The target is a (2Fe-2S) ferredoxin from Terriglobus, or possibly one domain of it, and the binder is an antibody Fv. The site is mostly helical and highly charged, with lysines and arginines lying among aspartates and glutamates.

Every structure and binding change here is a computer prediction, not a laboratory observation.

Target: MAVPERQILVCINERDPSASRPSCRNEGSKKLKDELKDLVKDAGLKGRVRVLETSCMDQCEHAAVCVVYPDNVWYSFVKAKDAEEIVQEHLLNNRPVEHLLHDNPANLAHAERRAEKRN

Starting Fv: VH: EVQLVESGGDLVKPGGSLKLSCAASGFTFSSFYMSWVRQTPDKRLEWVATIVRLGSRKYYPDTVKGRFTISRDNAKNTLYLQMSSLKSEDTAMYYCTREGDSRDENGEFIVYWGQGTSVTVSS VL: NIMMTQSPSSLAVSAGEKVTMNCKSSQSVFDSDYGKYSLAWYQQKPGQSPKLLIYWASTRESGVPDRFTGSGSGTDFTLTISSVQTEDLAVYYCHQALDDKRRTFGGGTKLEIK

Computed backbone of the complex, before any changes:
């Protein structure tokens, strides 16, 4: 079996509901992973793109996060409803989804507000 | 300001067809799932159809599956509902709806409703 | 298909009174990812479109007065209005949004002011 051309890694780390830090599982990342897997299959990408689960990738203020390798493209505040865009724009057509980028100024600002609100 | 304006409601005979439109403004239309929800004369609310952002998937309850088709034109910021084989039980006010922003805590729930367009199916 | 049953179908109260209305689902509406109940309450005033009041069973939407309280767990949910105002005359609907393929509303509770 050949190695995939790309992998999308979805954090599914879960913190206790009483924890002050967000976690990707509690932001819907398991639904995101399941939807990505279905859409990758429907797009004919099975075997070329693999959808994988991970533990915490240390980006909790951006939860939920996923990353596409080898591209090294990180997405923030990702929900299952974003999966269609990721598959169609990025995984099929090599166009990263700009509004989901981890380093998008709006996402950086949102993560800062989430961290301040927790304190 | 988010606005959803439905049009195309009319009086039609059973077995007929009708196409509803919803003009959207005040938000990035292509970034949201869109849905139709109808309200029957007895005031009951019923979900009718949902379409994903790029239109690759569409969902319907069994009551309308095969008769109704939801579609969208993201270039025109317009949602559609094509109805065919209409029955008297399809008589309702049809609402165009949008969920909350996915980054907000209410993002899984309908937040925005249009004013509705009235469909009457009668002989 | 998850059936949502509301009770009572209607009630009438005087302004200032406390109102409680109930919503029961035919099966759990617990979202295992979010760790919350995917249950919302909508208010529809005469001649208007529905308006979101409560989501995740107990969280008030922005701008909703604190006299509106959602509670419940499992399959049994309650909307309480602690001191009814005349502008609260409406039909109230519960709604489950557990997945994109099945979304159902309760039959509504009509609130009238004596």
């Amino acid at each position: 079996m050949a190695v995939p051309e790309r992998q999308i890694l979805v954090c599914i780390n879960e913190r206790d509901p009483s924890a002050s830090r967000p976690s990707c599982r509690n932001e819907g990342s398991k639904k995101l992973k399941d939807e990505l897997k279905d859409l990758v299959k429907d797009a004919g990408l099975k075997g070329r793109v693999r959808v994988l689960e991970t533990s915490c990738m240390d980006q909790c203020e951006h939860a939920a996060v996923c990353v596409v390798y080898p591209d090294n493209v990180w997405y923030s505040f990702v929900k299952a409803k974003d999966a269609e865009e990721i598959v169609q724009e990025h995984l099929l057509n090599n166009r990263p989804v700009e509004h989901l980028l981890h380093d998008n100024p709006a996402n950086l600002a949102h993560a800062e507000r989430r961290a301040e609100k927790r304190n | 300001e988010v606005q959803l304006v439905e049009s195309g409601g009319d009086l039609v005979k059973p077995g007929g067809s009708l196409k509803l439109s919803c003009a959207a403004s005040g938000f990035t239309f292509s970034s949201f799932y869109m849905s139709w929800v109808r309200q029957t004369p007895d005031k009951r609310l019923e979900w009718v159809a949902t379409i994903v952002r790029l239109g690759s998937r569409k969902y319907y309850p069994d009551t309308v599956k095969g008769r109704f088709t939801i579609s969208r034109d993201n270039a025109k910021n317009t949602l559609y509902l094509q109805m065919s084989s209409l029955k008297s039980e399809d008589t309702a006010m049809y609402y165009c709806t949008r969920e909350g922003d996915s980054r907000d805590e209410n993002g899984e729930f309908i937040v925005y409703w249009g004013q509705g367009t009235s469909v009457t199916v009668s002989s | 298909n998850i059936m949502m049953t509301q009770s009572p179908s209607s009630l009438a109260v005087s302004a200032g009174e406390k109102v409680t209305m109930n919503c029961k689902s035919s099966q759990s509406v617990f979202d295992s990812d979010y760790g919350k109940y995917s249950l919302a309450w909508y208010q529809q005033k005469p001649g208007q479109s529905p308006k979101l009041l409560i989501y995740w069973a107990s969280t008030r939407e922005s701008g909703v007065p604190d006299r509106f309280t959602g509670s419940g767990s499992g399959t049994d949910f309650t909307l309480t209005i602690s001191s009814v105002q005349t502008e609260d005359l409406a039909v109230y609907y519960c709604h489950q949004a557990l997945d994109d393929k099945r979304r159902t509303f309760g039959g509504g509770t009509k609130l009238e002011i004596k």

Residues are numbered sequentially along each chain, not by an antibody scheme. Binder residues are marked VH or VL. Each trial is compared with the parent, the best design so far.

Q: VH Val52, in CDR-H2, rests against target Glu84. Its neighbor Arg53 contacts target Lys81 and forms salt bridges with Asp82 and Glu85. What comes of changing valine 52 to serine and arginine 53 to phenylalanine?

A: Predicted affinity is about the same, so the parent stays. Ser52 hydrogen bonds to Glu84, while Phe53 lies against Lys81 and Asp82 without the salt bridges. A gain and a loss may be cancelling.

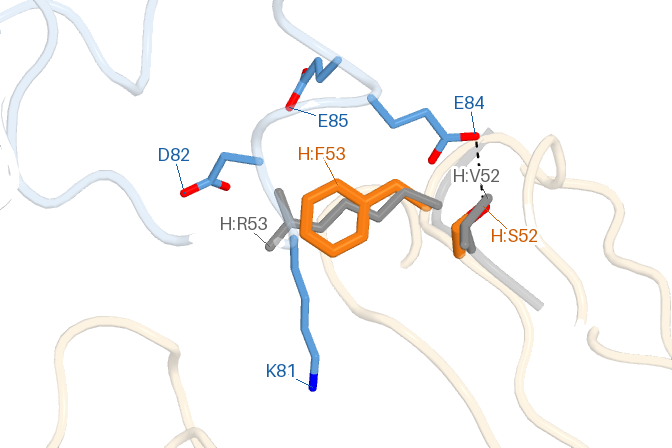
VH valine 52 to serine and arginine 53 to phenylalanine beside target Lys81, Asp82, Glu84 and Glu85, with old side chains gray, new ones orange and target residues blue. Each close-up shows one of several predicted models, with close polar atoms joined by dashes; the text follows the consensus of the predictions, so the two can differ.

Q: VH Tyr33, in CDR-H1, leans on target Lys81. VH Arg103, in CDR-H3, touches target Phe77 and hydrogen bonds to Asn107 and the His99 backbone. What about tyrosine 33 to tryptophan with arginine 103 to glutamate?

A: The pair is expected to reduce affinity and is dropped. Trp33 still meets Lys81, but Glu103 finds no lasting partner. Losing the arginine's reach is a plausible cause, though the tryptophan may share the blame.

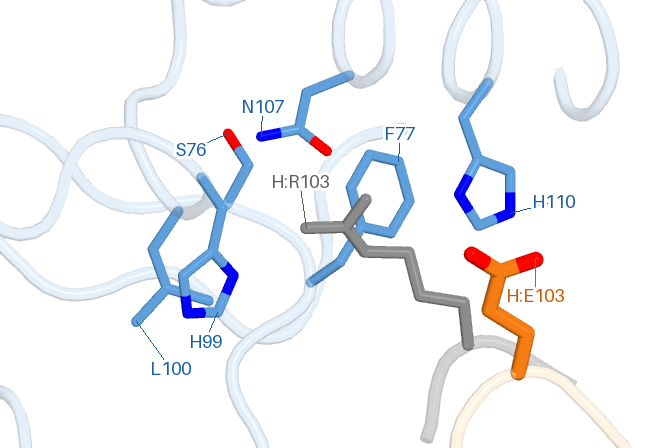
VH arginine 103 to glutamate, with target Phe77, His99, Asn107 and His110 among the residues shown.

Q: VH Arg53 pairs with target Asp82 and Glu85, while VH Tyr59, also in CDR-H2, only grazes target Glu35. How does arginine 53 to threonine with tyrosine 59 to asparagine fare?

A: It ranks far lower, and no reliable bound arrangement emerges. Threonine is short and uncharged, so it could not keep those salt bridges. Yet the phenylalanine variant lost them without such a fall, so charge alone is an incomplete explanation.

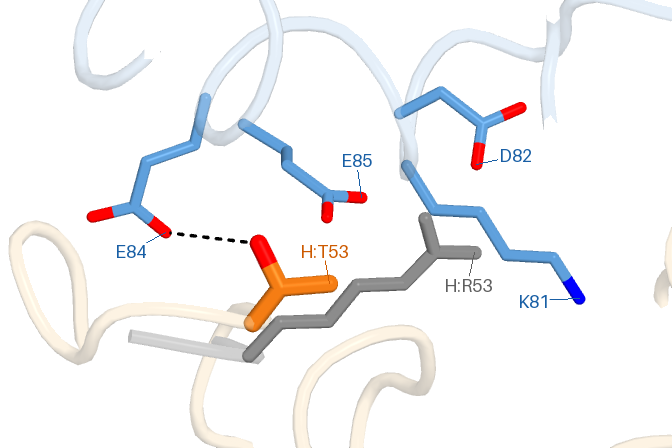
VH arginine 53 to threonine near target Lys81, Asp82, Glu84 and Glu85.

Q: VL Ser32, in CDR-L1, just brushes target Arg25. What does serine 32 to aspartate do?

A: The predicted effect is neutral, and the parent is kept. Asp32 is just as marginal a contact. An opposite charge nearby seems to offer little unless the side chains actually engage.

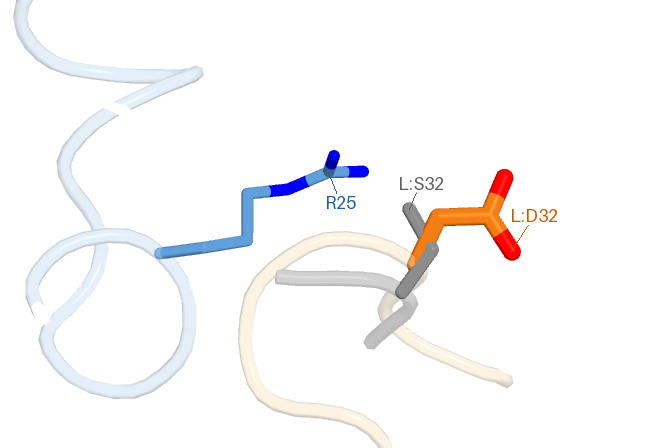
VL serine 32 to aspartate, shown with target Arg25.

Q: Next door, VL Asp33 forms a salt bridge with target Arg25, touches Gly28 and hydrogen bonds to the backbone of Lys30 and Lys31. What follows from aspartate 33 to tyrosine?

A: This is a better predicted binder and becomes the parent. Tyr33 lies against Lys30, Lys31 and Asp34, and hydrogen bonds to Asp34. The Arg25 bridge goes, and Lys31 swaps its partner from VL Asp31 to VH Glu108. The ring probably suits the lysines' greasy stems, while its hydroxyl can serve the acid.

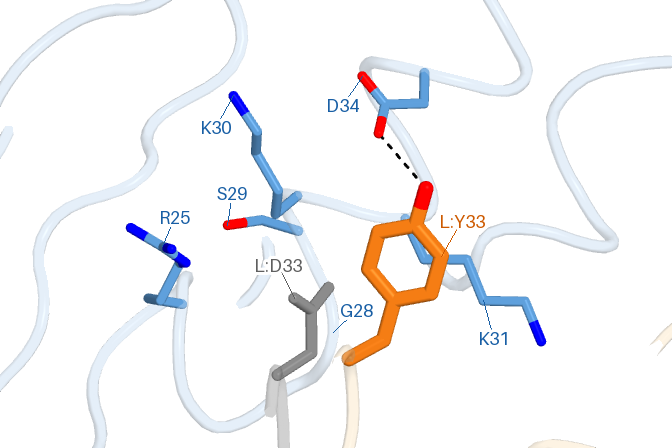
VL aspartate 33 to tyrosine among target Arg25, Gly28, Lys30, Lys31 and Asp34.

Q: VH Val52 sits against target Glu84. What is the effect of valine 52 to histidine?

A: It is expected to hurt badly, leaving no trustworthy model of the complex, and is discarded. The larger ring may crowd the place where CDR-H2 wraps around Glu84.

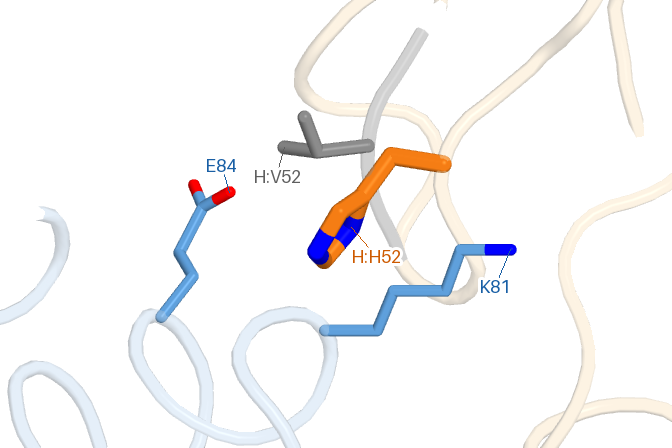
VH valine 52 to histidine beside target Lys81 and Glu84.

Q: VH Arg53 bridges to target Asp82 and Glu85, and VH Gly107, in CDR-H3, makes a backbone hydrogen bond to target Lys81. What about arginine 53 to lysine plus glycine 107 to aspartate?

A: Together they are expected to enhance affinity, and both carry forward. Lys53 preserves the salt bridges, Asp107 forms one with target Lys79, and VH Glu108 now also pairs with Lys81. Fuller charge pairing is a likely reason, though neither change can be credited alone.

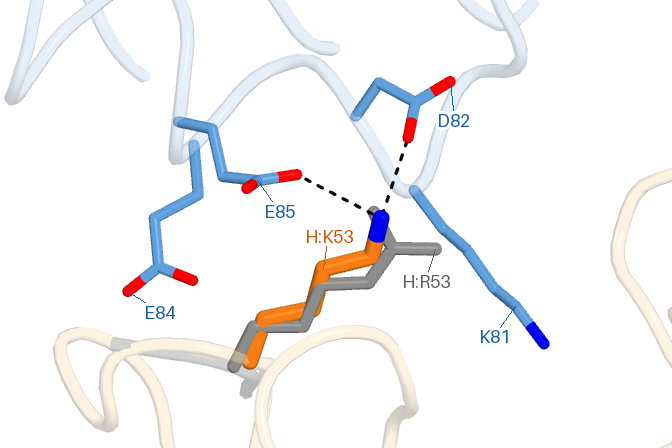
VH arginine 53 to lysine with target Lys81, Asp82, Glu84 and Glu85.

Q: VL Tyr33 covers target Lys30 and Lys31 and hydrogen bonds to Asp34. How does tyrosine 33 to asparagine compare?

A: The predicted effect is negative, so tyrosine stays. Asn33 touches Lys31 and bonds to its backbone, but loses Lys30 and Asp34. Like the original aspartate, it seems too short to span this patch.

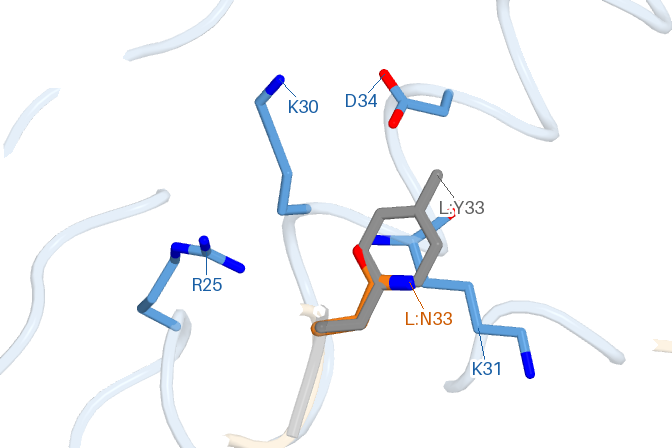
VL tyrosine 33 to asparagine near target Arg25, Lys30, Lys31 and Asp34.

Q: VH Leu54 nestles against target Glu84, Glu85 and Gln88, while VL Tyr33 contacts target Lys30, Lys31 and Asp34. What happens with VH leucine 54 to lysine and VL tyrosine 33 to tryptophan?

A: The result is a much poorer predicted binder, with no dependable placement on the target, and is set aside. Lysine may fit less well than leucine despite the nearby acids, and tryptophan is bulkier than tyrosine and lacks its hydroxyl. Either could be responsible.

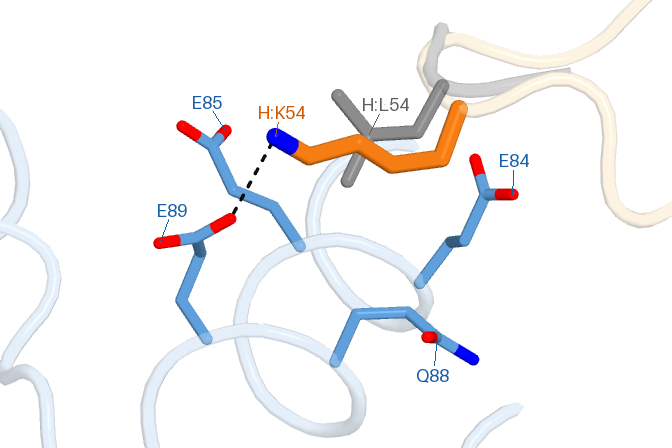
VH leucine 54 to lysine beside target Glu84, Glu85, Gln88 and Glu89.

Q: VH Gly55 hydrogen bonds through its backbone to target Glu84. What does glycine 55 to proline bring?

A: A large drop in predicted affinity, so glycine remains. Pro55 makes no stable contact, and VH Val52 and Lys53 also lose their hold on Glu84. Proline has no backbone NH to donate, and its rigid ring probably distorts the turn.

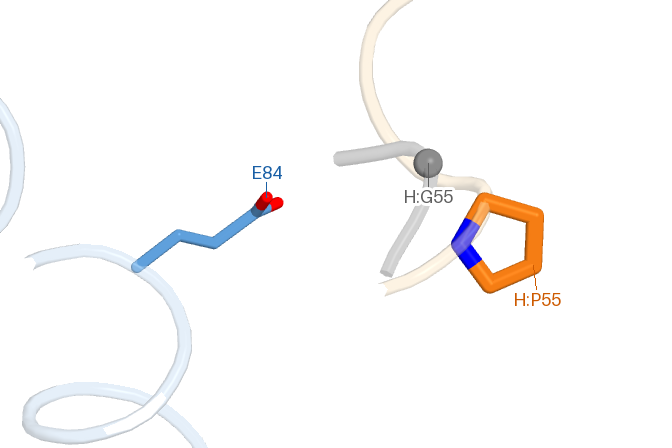
VH glycine 55 to proline next to target Glu84.

Q: VH Lys53 pairs with target Asp82 and Glu85, and VH Glu108 with target Lys31 and Lys81. How do lysine 53 to phenylalanine and glutamate 108 to leucine perform?

A: They rank far lower and are not kept. Both new residues touch Lys81, and Phe53 also meets Glu85, but their salt bridges are gone. Nonpolar contact seems a poor substitute. Since Phe53 was tolerated alongside Ser52, losing Glu108 may matter more, though this trial cannot separate them.

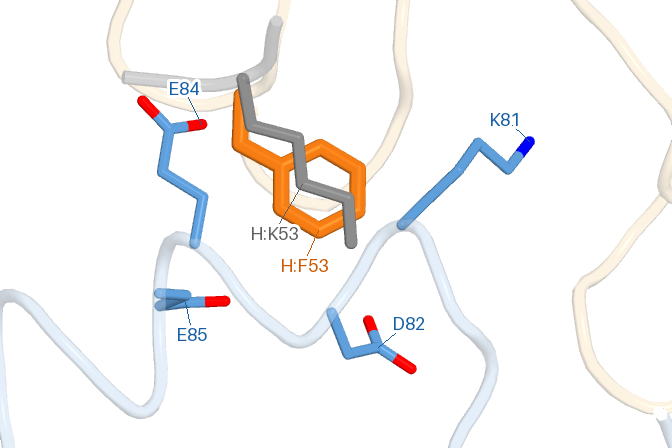
VH lysine 53 to phenylalanine among target Lys81, Asp82, Glu84 and Glu85.

Q: VH Tyr33 rests on target Lys81. VH Arg57, in CDR-H2, contacts target Leu39 and bridges to Glu35 and Asp42. What about tyrosine 33 to leucine with arginine 57 to glycine?

A: This pair is expected to reduce affinity sharply, and the parent stands. Leu33 still touches Lys81, but Gly57 merely skims Glu84, and VH Glu108 loses its bridge to Lys81. Leaving the acids around Leu39 without a partner probably contributes.

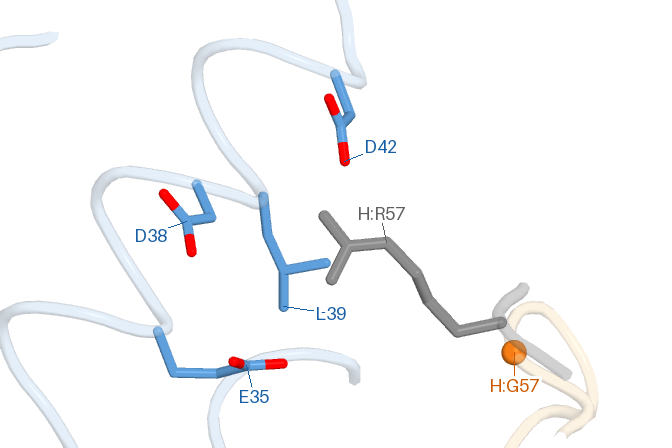
VH arginine 57 to glycine, shown with target Glu35, Asp38, Leu39 and Asp42.

Q: VH Val52 still lies against target Glu84. What does valine 52 to serine do by itself?

A: It is expected to help, and this design becomes the parent. Ser52 hydrogen bonds to Glu84. A small donor appears to suit this spot better than nonpolar valine or bulky histidine. The result also suggests that Phe53 masked the benefit earlier, although the parent differed then.

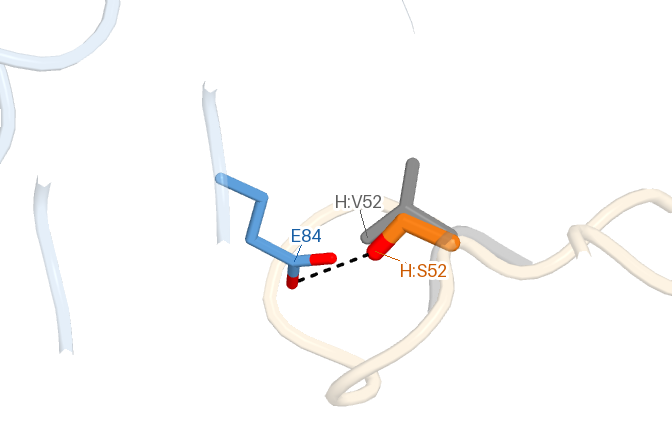
VH valine 52 to serine beside target Glu84.

Q: VH Tyr33 contacts target Lys81, and VH Leu54 contacts target Glu84, Glu85 and Gln88. What comes of tyrosine 33 to glutamine with leucine 54 to tyrosine?

A: The variant ranks lower and is dropped. Gln33 still meets Lys81, and Tyr54 keeps the leucine's contacts while adding a hydrogen bond to target Glu89. VH Lys53 no longer rests against Glu85, but the contacts do not clearly explain the decline.

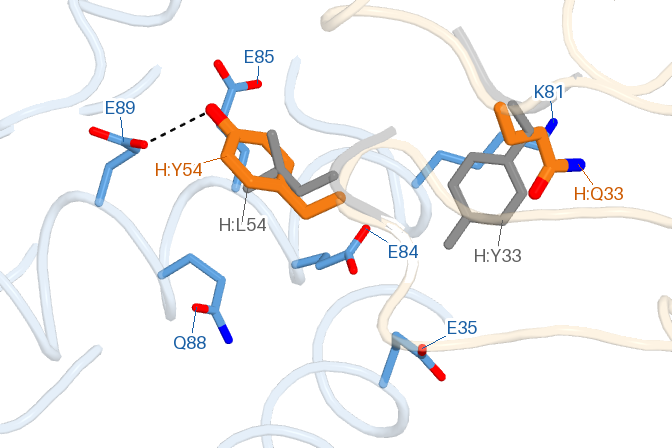
VH leucine 54 to tyrosine and tyrosine 33 to glutamine, with target Glu35, Lys81, Glu84, Glu85, Gln88 and Glu89.

The best design overall carries VL aspartate 33 to tyrosine and, in VH, valine 52 to serine, arginine 53 to lysine and glycine 107 to aspartate. It is a far better predicted binder than the starting Fv, and its interface is modelled with confidence.

Final Fv: VH: EVQLVESGGDLVKPGGSLKLSCAASGFTFSSFYMSWVRQTPDKRLEWVATISKLGSRKYYPDTVKGRFTISRDNAKNTLYLQMSSLKSEDTAMYYCTREGDSRDENDEFIVYWGQGTSVTVSS VL: NIMMTQSPSSLAVSAGEKVTMNCKSSQSVFDSYYGKYSLAWYQQKPGQSPKLLIYWASTRESGVPDRFTGSGSGTDFTLTISSVQTEDLAVYYCHQALDDKRRTFGGGTKLEIK

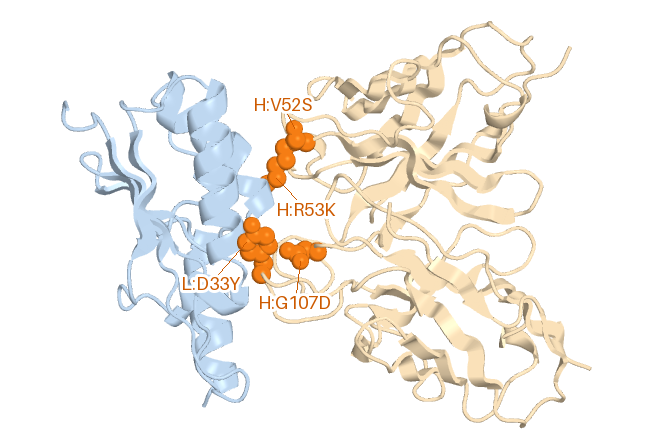
The whole final complex, with the target pale blue, the binder pale orange and side chains that differ from the start as orange spheres.

So what does this target want? The predictions favor a close grip on target Glu84, made by the backbone of VH residues 53 to 56 and the hydroxyls of VH Ser52 and Ser56, with leucine at VH 54 and glycine at VH 55. At VL 33 they favor tyrosine, which covers target Lys30 and Lys31 and reaches Asp34.

They also favor matched charges, though that evidence comes from paired changes. Positive side chains at VH 53 and 57 meet target Asp82, Glu85 and Asp42, while acids at VH 99, 107 and 108 meet target Lys79, Lys81 and Lys31. The best design also keeps VH Tyr33 against target Lys81 and VH Arg103 near target Asn107 and His110.

The predictions argue against bulk at VH 52, proline at VH 55, short polar residues at VL 33 and stripping charges from established salt bridges. An added charge or hydrogen bond does not by itself ensure a better predicted binder.